Q: The target is a hemerythrin-like domain-containing protein from Sulfurimonas sp.

Target sequence: MIAQEQLPMVAMPSMNDIHLEDMILINQLSSAAQGKNIAATKIFLEELVEHSIAHFSTEEAMMKEHNFPSYSIHKAEHDRVLKELNNITRIFSEGEGDFSLITSYVDGSLIPWLLNHTEILDTDTAIFLVNATKS

Starting minibinder: SPEAEAEAESLVREILRLLRRRRREKRANRGAGPDSPETRALQYRIVRLMGRLMAVIDELPPPLARQYNEILYALRRANAAQ

Folding the sequences together gives this model.
């Protein structure tokens, strides 16, 4: 579970909305898995995958448009997380509802990644804005 | 029925997307002022789809209906929190 105040805010407001939506979906997924609700867990996993595709595509476009030097590193992390999310979703859907797989992935990998990713993105965005004002 | 389950799943996903859109619209409008026409339209659609979801849940076998009622409860809380 993540609280809204744990989530770093970046200088681009539209990105903050997207990251807040990640938090909400992750918390809904975690609650569904903790409650051992197969239908809810499946649906929230699938929505998280769909939202992550849109989230990462939006960030990548922004970084590419503004020539962020860290673009390739962020894209590689995005590609890795999407692969992980798709794999976890497939395993859950093909299995018999391994809820501990979901909670272990969310708490041990996804949440830590999201918090660190948004902190790094905030730093890169701030550097970009400082550099843009000096040109 | 498989048709009812597919419809329930589709309704839940659409409601989730509309809730995200409404949250974005309210944040863009500073959230403290009067709701925009777009925000009000989203609210009406969310409520209508929740009503349809309730009707579809009644068609589901009891174990599955219980799962979807938990989802509906979560959606109602998310709707009220905005």
């Amino acid at each position: 579970m993540i609280a809204q105040e744990q989530l770093p805010m970046v200088a681009m407001p539209s990105m903050n909305d997207i990251h807040l939506e990640d938090m909400i979906l992750i918390n809904q997924l975690s609650s569904a898995a903790q409650g051992k609700n197969i239908a809810a867990t499946k649906i929230f996993l699938e929505e998280l995958v769909e939202h992550s595709i849109a989230h990462f595509s939006t960030e990548e476009a922004m970084m590419k448009e503004h020539n962020f030097p860290s673009y390739s590193i962020h894209k590689a992390e995005h590609d890795r997380v999407l692969k992980e999310l798709n794999n976890i979703t497939r395993i859950f859907s093909e299995g018999e509802g391994d809820f501990s797989l979901i909670t272990s992935y969310v708490d041990g990998s996804l949440i830590p990644w999201l918090l660190n990713h948004t902190e790094i993105l905030d730093t890169d965005t701030a550097i970009f804005l400082v550099n843009a004002t000096k040109s | 029925s498989p048709e009812a389950e597919a419809e329930a799943e589709s309704l839940v996903r659409e409601i989730l997307r509309l809730l995200r859109r409404r949250r974005r619209e309210k944040r863009a409008n500073r959230g403290a002022g009067p709701d925009s026409p777009e925000t009000r339209a989203l609210q009406y659609r969310i409520v209508r789809l929740m009503g349809r979801l309730m009707a579809v849940i009644d068609e589901l076998p009891p174990p599955l209906a219980r799962q979807y009622n938990e989802i509906l409860y979560a959606l109602r809380r998310a709707n009220a929190a905005q």

A: All the structures and binding outcomes discussed here are computed predictions, not measurements.

Q: Assess whether L16K/Y68F damages predicted binding.

A: It does, severely. On the binder's first helix, Leu16 rests against the target's Phe44 and Glu47; on its third, Tyr68 lies against the target's Ala39 and Ile43. The variant has no reliable docked position. Burying lysine's charge beside Phe44 may be costly, though the lost tyrosine hydroxyl could also matter.

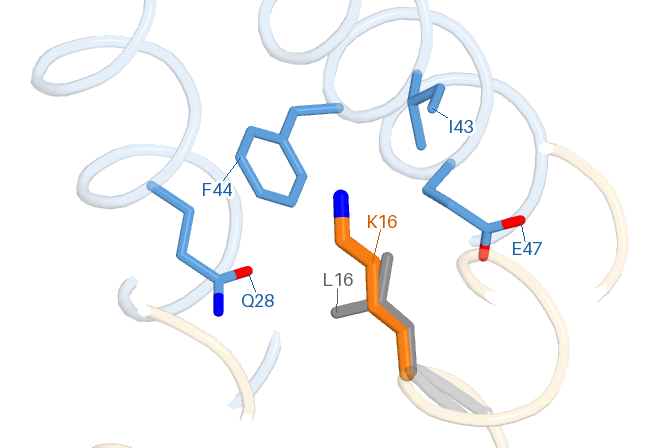
L16K laid onto the parent's pose near target Phe44 and Glu47, with the old side chain gray, the new one orange and target residues blue. Each close-up shows one of several predicted models, with close polar atoms joined by dashes; a bond that most other predictions lack is treated as absent in the text.

Q: Characterise the predicted outcome of Q67Y.

A: Greatly impaired binding. Gln67, on the binder's third helix, hydrogen-bonds through its backbone to the target's Asn37 and also bonds to the backbone of target Ala39. With tyrosine, no convincing complex forms, probably because a rigid ring cannot reproduce the amide's fit.

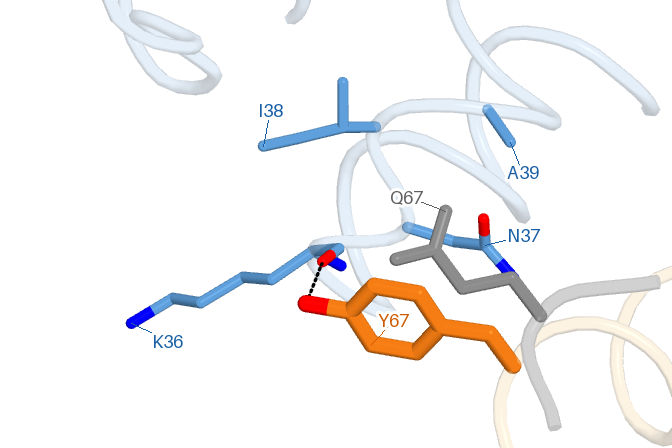
Q67Y beside target Asn37, Ile38 and Ala39.

Q: Is predicted binding diminished in the R13N/R17K variant?

A: Yes, sharply. On the binder's first helix, Arg13 forms salt bridges with the target's Glu46, Glu47 and Glu50, and Arg17 with Glu47 and Glu50. The variant cannot be placed reliably. Asparagine is short and neutral, and lysine lacks arginine's broad hydrogen-bonding tip, so both plausibly suit this acidic patch less well.

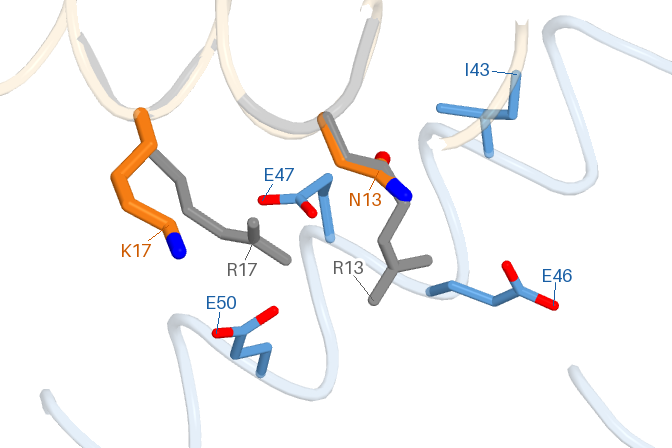
R13N/R17K laid onto the parent's pose, facing target Glu46, Glu47 and Glu50.

Q: If R20W/Y68W/I71M went into the binder, would the modelled complex be more or less stable?

A: Much less stable. The binder's Arg20 pairs with target Glu47 and touches Glu21 and His51, while its Tyr68 and Ile71 cover target Ala39 and nearby residues. No dependable arrangement emerges. Lost charge and added bulk are both possible causes.

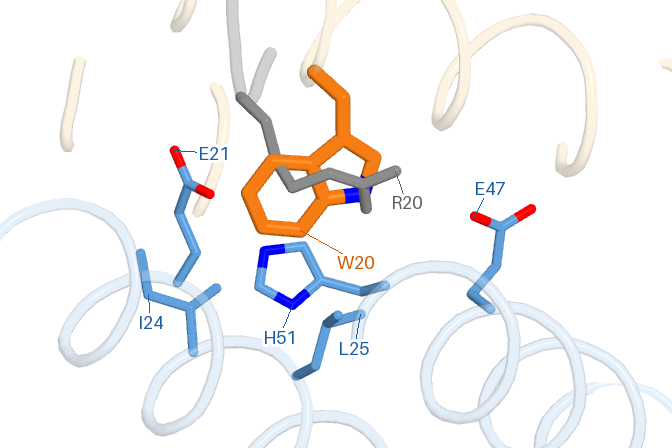
R20W among target Glu21, Glu47 and His51.

Q: Assess whether E9R/Q67R damages predicted binding.

A: It does; binding suffers. Glu9, on the binder's first helix, pairs with target Lys42 but sits near the like-charged Glu46. Arg9 pairs with Glu46 instead, still touching Ile43. Binder Arg67 holds on to target Asn37 but loses the contact and hydrogen bond with Ala39, which may be the costly part.

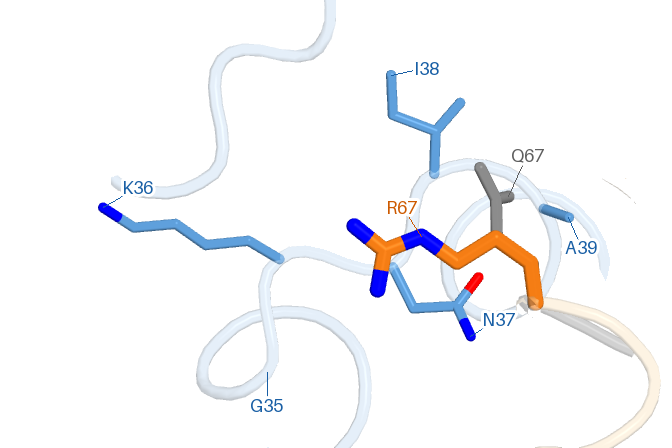
Q67R near target Asn37 and Ala39.

Q: Characterise the predicted outcome of L16F/E70R.

A: Heavily impaired binding, with no trustworthy docking. Phenylalanine may crowd the space the binder's Leu16 fills beside target Phe44. On the binder's third helix, Glu70 accepts a hydrogen bond from target Asn37, a role arginine is poorly suited to. Either mutation could be responsible.

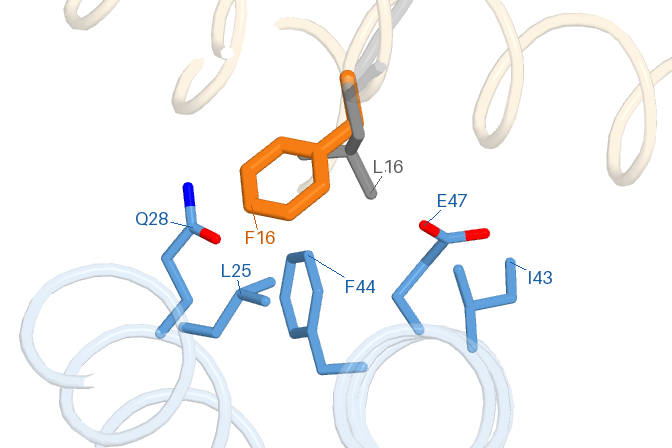
L16F laid onto the parent's pose beside target Phe44 and Glu47.

Q: Is predicted binding diminished with E9R alone?

A: No; it is greatly enhanced, and this becomes the parent sequence. The binder gives up its salt bridge to target Lys42, and here Arg9 simply rests on Ile43. The likely benefit is removing a negative charge next to the target's Glu46. This also points to Q67R as the liability in the earlier pair.

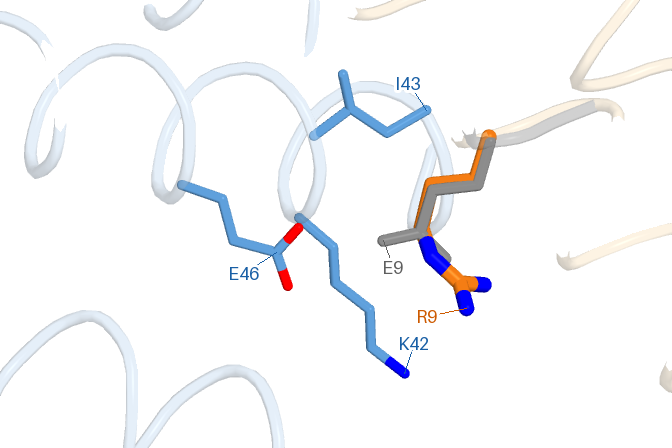
E9R near target Lys42, Ile43 and Glu46.

Q: If R9L/R24H went into the binder, would the modelled complex be more or less stable?

A: Far less stable, with no settled binding position. The binder's Arg9 touches target Ile43, and its Arg24, further along the first helix, touches target Asp17 and forms a salt bridge with Glu21. Both mutations strip positive charge from beside an acidic surface, which may explain the loss.

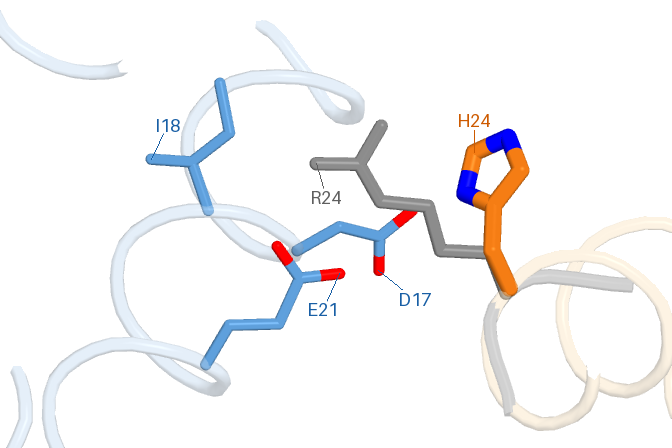
R24H laid onto the parent's pose near target Asp17 and Glu21.

Q: Assess whether V12N/R20Q damages predicted binding.

A: It does, badly. On the binder's first helix, Val12 makes a nonpolar contact with target Ile43, a poor setting for asparagine. Glutamine cannot replace binder Arg20's salt bridge to target Glu47. The variant finds no credible placement, and either change could account for that.

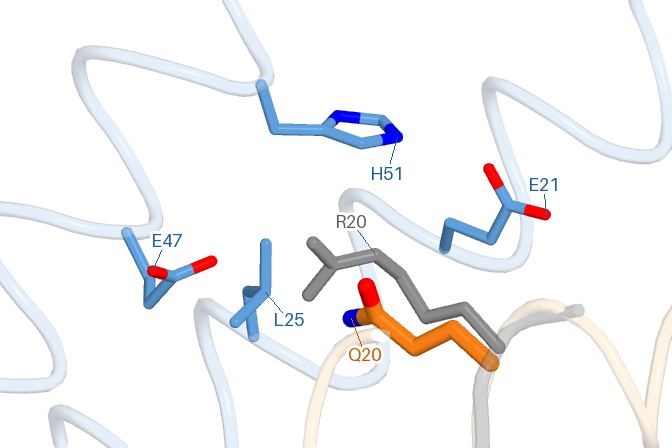
R20Q laid onto the parent's pose near target Glu21, Glu47 and His51.

Q: Characterise the predicted outcome of R20Y/R24H.

A: Strongly impaired binding. The binder's Arg20 and Arg24 pair with target Glu47 and Glu21, respectively, and the variant's docking is uncertain. Short or largely neutral rings presumably cannot match arginine's reach and charge.

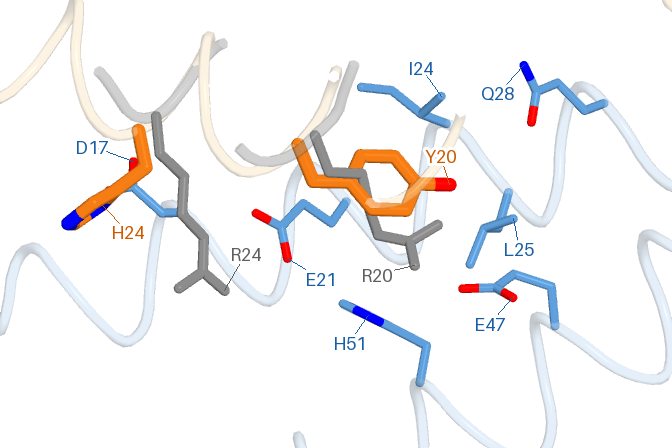
R20Y/R24H facing target Asp17, Glu21, Glu47 and His51.

Q: Is predicted binding diminished in the L16W/E70S variant?

A: Yes, greatly, although a complex still forms. Binder Trp16 reaches target Leu25, Gln28 and Glu47 but loses leucine's contact with Phe44. Binder Ser70 only grazes target Asn37, where glutamate makes a hydrogen bond, and binder Arg27 slips off target Leu20. The new contacts apparently do not repay these losses.

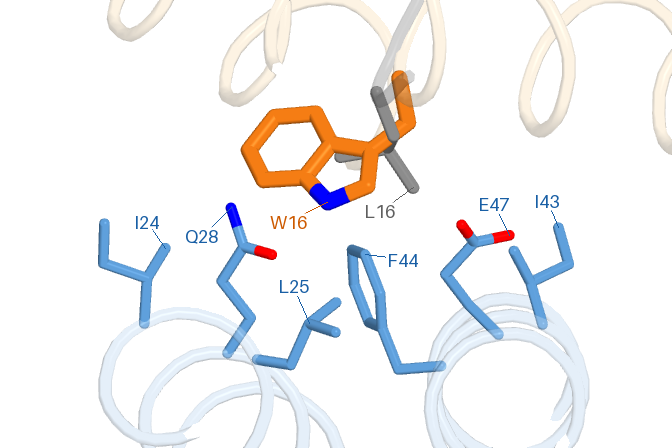
L16W among target Leu25, Gln28, Phe44 and Glu47.

Q: If R13Y/Q67F went into the binder, would the modelled complex be more or less stable?

A: Much less stable; no reliable complex is found. Tyrosine lacks the charge binder Arg13 offers the target's glutamate cluster. Phenylalanine's ring cannot make binder Gln67's hydrogen bonds to the backbone of target Ile38 and Ala39. Both helices probably lose a polar anchor.

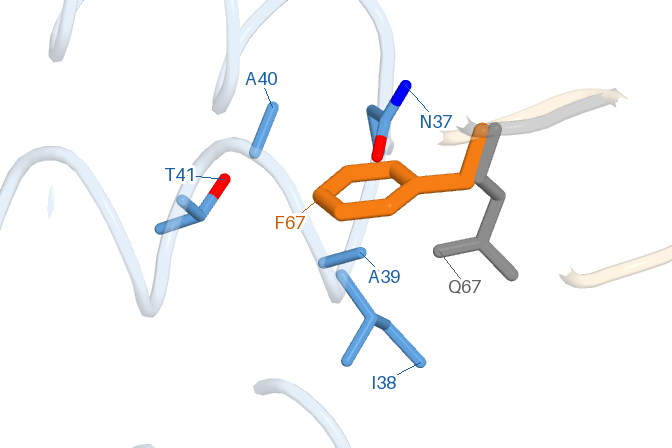
Q67F laid onto the parent's pose near target Asn37, Ile38 and Ala39.

Q: Assess whether R17Y/R23K/I71V damages predicted binding.

A: It does, severely, leaving the binder's position unresolved. In the parent sequence, Arg17 pairs with target Glu47 and Glu50, Arg23 on the same helix leans on target Leu20 and Ile24, and Ile71 covers target Ala39 and Ala40. Losing Arg17's charge is a plausible cause, but the smaller lysine and valine may also loosen the fit.

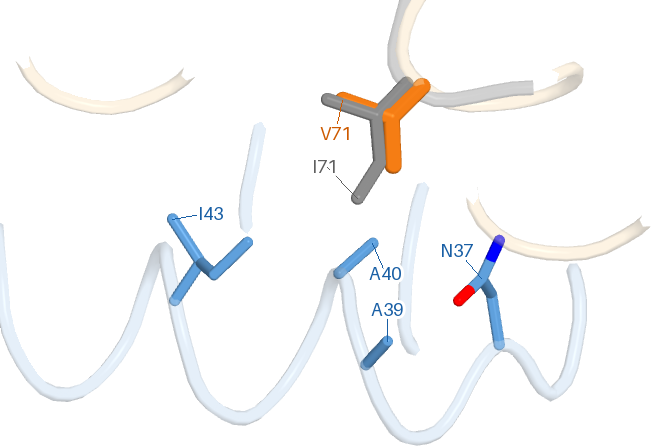
I71V beside target Ala39 and Ala40.

Q: Characterise the predicted outcome of I71W.

A: Greatly impaired binding. The binder's Ile71 sits against the target's Ala39 and Ala40, and with tryptophan there is no convincing docked structure. Such small target residues let the helices approach closely, probably leaving too little room for a large ring system.

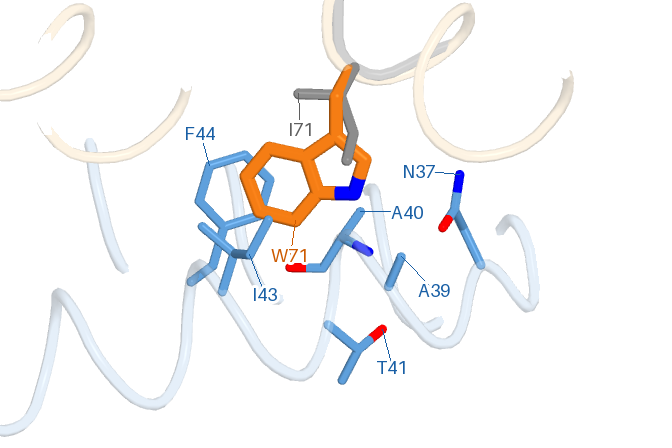
I71W laid onto the parent's pose near target Ala39, Ala40 and Ile43.

Q: Is predicted binding diminished in the P63G/A78Q variant?

A: No; it is enhanced, and both mutations enter the parent sequence. Neither Pro63 nor Ala78, on the binder's third helix, has a lasting target contact. Gly63 has none either, but the longer Gln78 hydrogen-bonds to target Gln28. Contacts along the first helix also shift. The new bond is the likeliest benefit, though glycine's share is unknown.

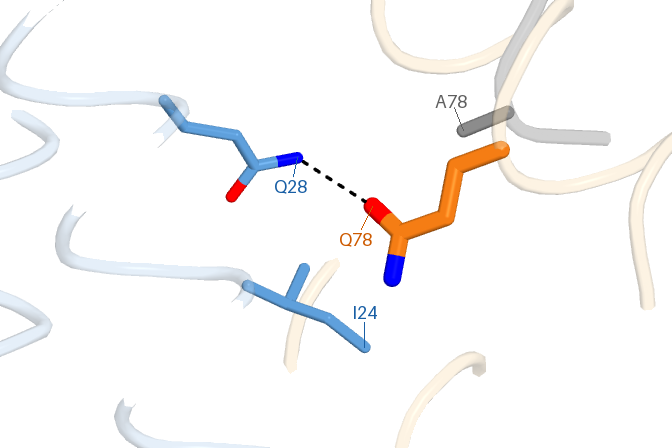
A78Q near target Ile24 and Gln28.

Q: If R13K/Q78M went into the binder, would the modelled complex be more or less stable?

A: Less stable. Binder Lys13 keeps the salt bridge to target Glu46 but loses those to Glu47 and Glu50. Binder Met78 touches target Gln28 without the hydrogen bond. Binder Arg20 and Arg23 also lose close contact with target Glu47 and Leu20, respectively. A thinner polar network seems to be the cost.

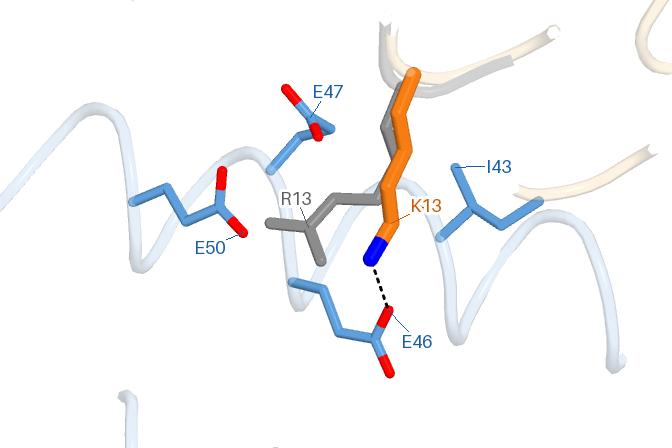
R13K facing target Glu46, Glu47 and Glu50.

Q: Assess whether R9H/R27S/N69R damages predicted binding.

A: It doesn't; binding improves, and these mutations are kept. In the current parent sequence, Arg9 pairs with target Glu46; His9 hydrogen-bonds to it instead and still touches Ile43. On the first helix, Ser27 likewise swaps a salt bridge to target Asp17 for a hydrogen bond. Position 69, on the third helix, makes no persistent contact either way. Binder Arg23 now reaches target Asp17 and Glu21, perhaps using room freed by serine, but no single mutation can be credited.

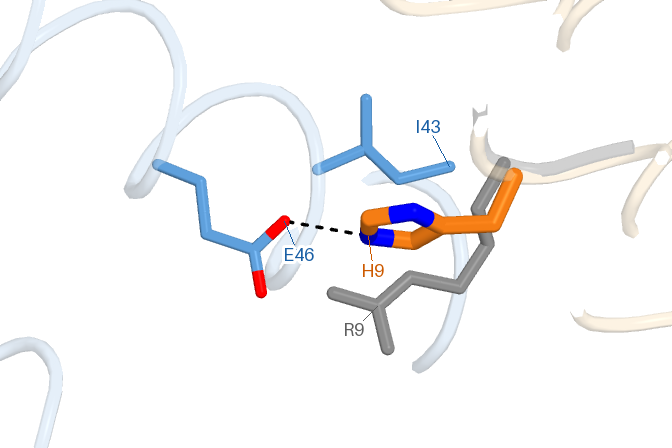
R9H beside target Ile43 and Glu46.

Q: Which design is best overall?

A: That last one, which carries E9H/R27S/P63G/N69R/A78Q relative to the start. It is predicted to bind far better than the starting design, with a confidently modelled interface.

Final sequence: SPEAEAEAHSLVREILRLLRRRRREKSANRGAGPDSPETRALQYRIVRLMGRLMAVIDELPPGLARQYREILYALRRQNAAQ

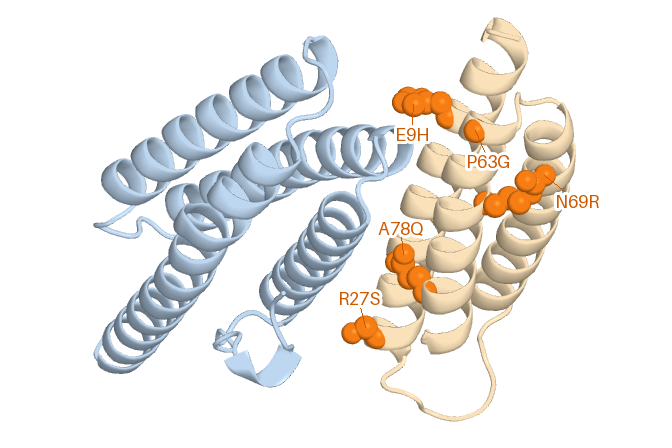
The whole final complex, with the target pale blue, the binder pale orange and side chains that differ from the start as orange spheres.

Q: What does this target want from a binder?

A: The predictions favor a positively charged first helix. Binder Arg13, Arg17 and Arg20 engage the target's cluster of Glu46, Glu47 and Glu50, while Arg23 and Arg24 serve the region around Asp17 and Glu21. At the edges, hydrogen bonding appears sufficient: binder position 9 takes histidine or arginine in preference to glutamate, and position 27 accepts serine.

They also favor retaining the binder's nonpolar contacts: Val12 and Tyr68 on target Ile43, Leu16 on Phe44, and Ile71 on Ala39 and Ala40. On the third helix, polar side chains of the right length suit the target, with Gln67 bonding to the backbone of Ile38 and Ala39, Glu70 to Asn37, and Gln78 to Gln28.

The clearest things to avoid are an acid at binder position 9, tyrosine or arginine at 67, and tryptophan at 71. Designs that replace Leu16 or the central arginines also fare worse in the predictions, though those mutations always come with others, so their individual costs remain uncertain.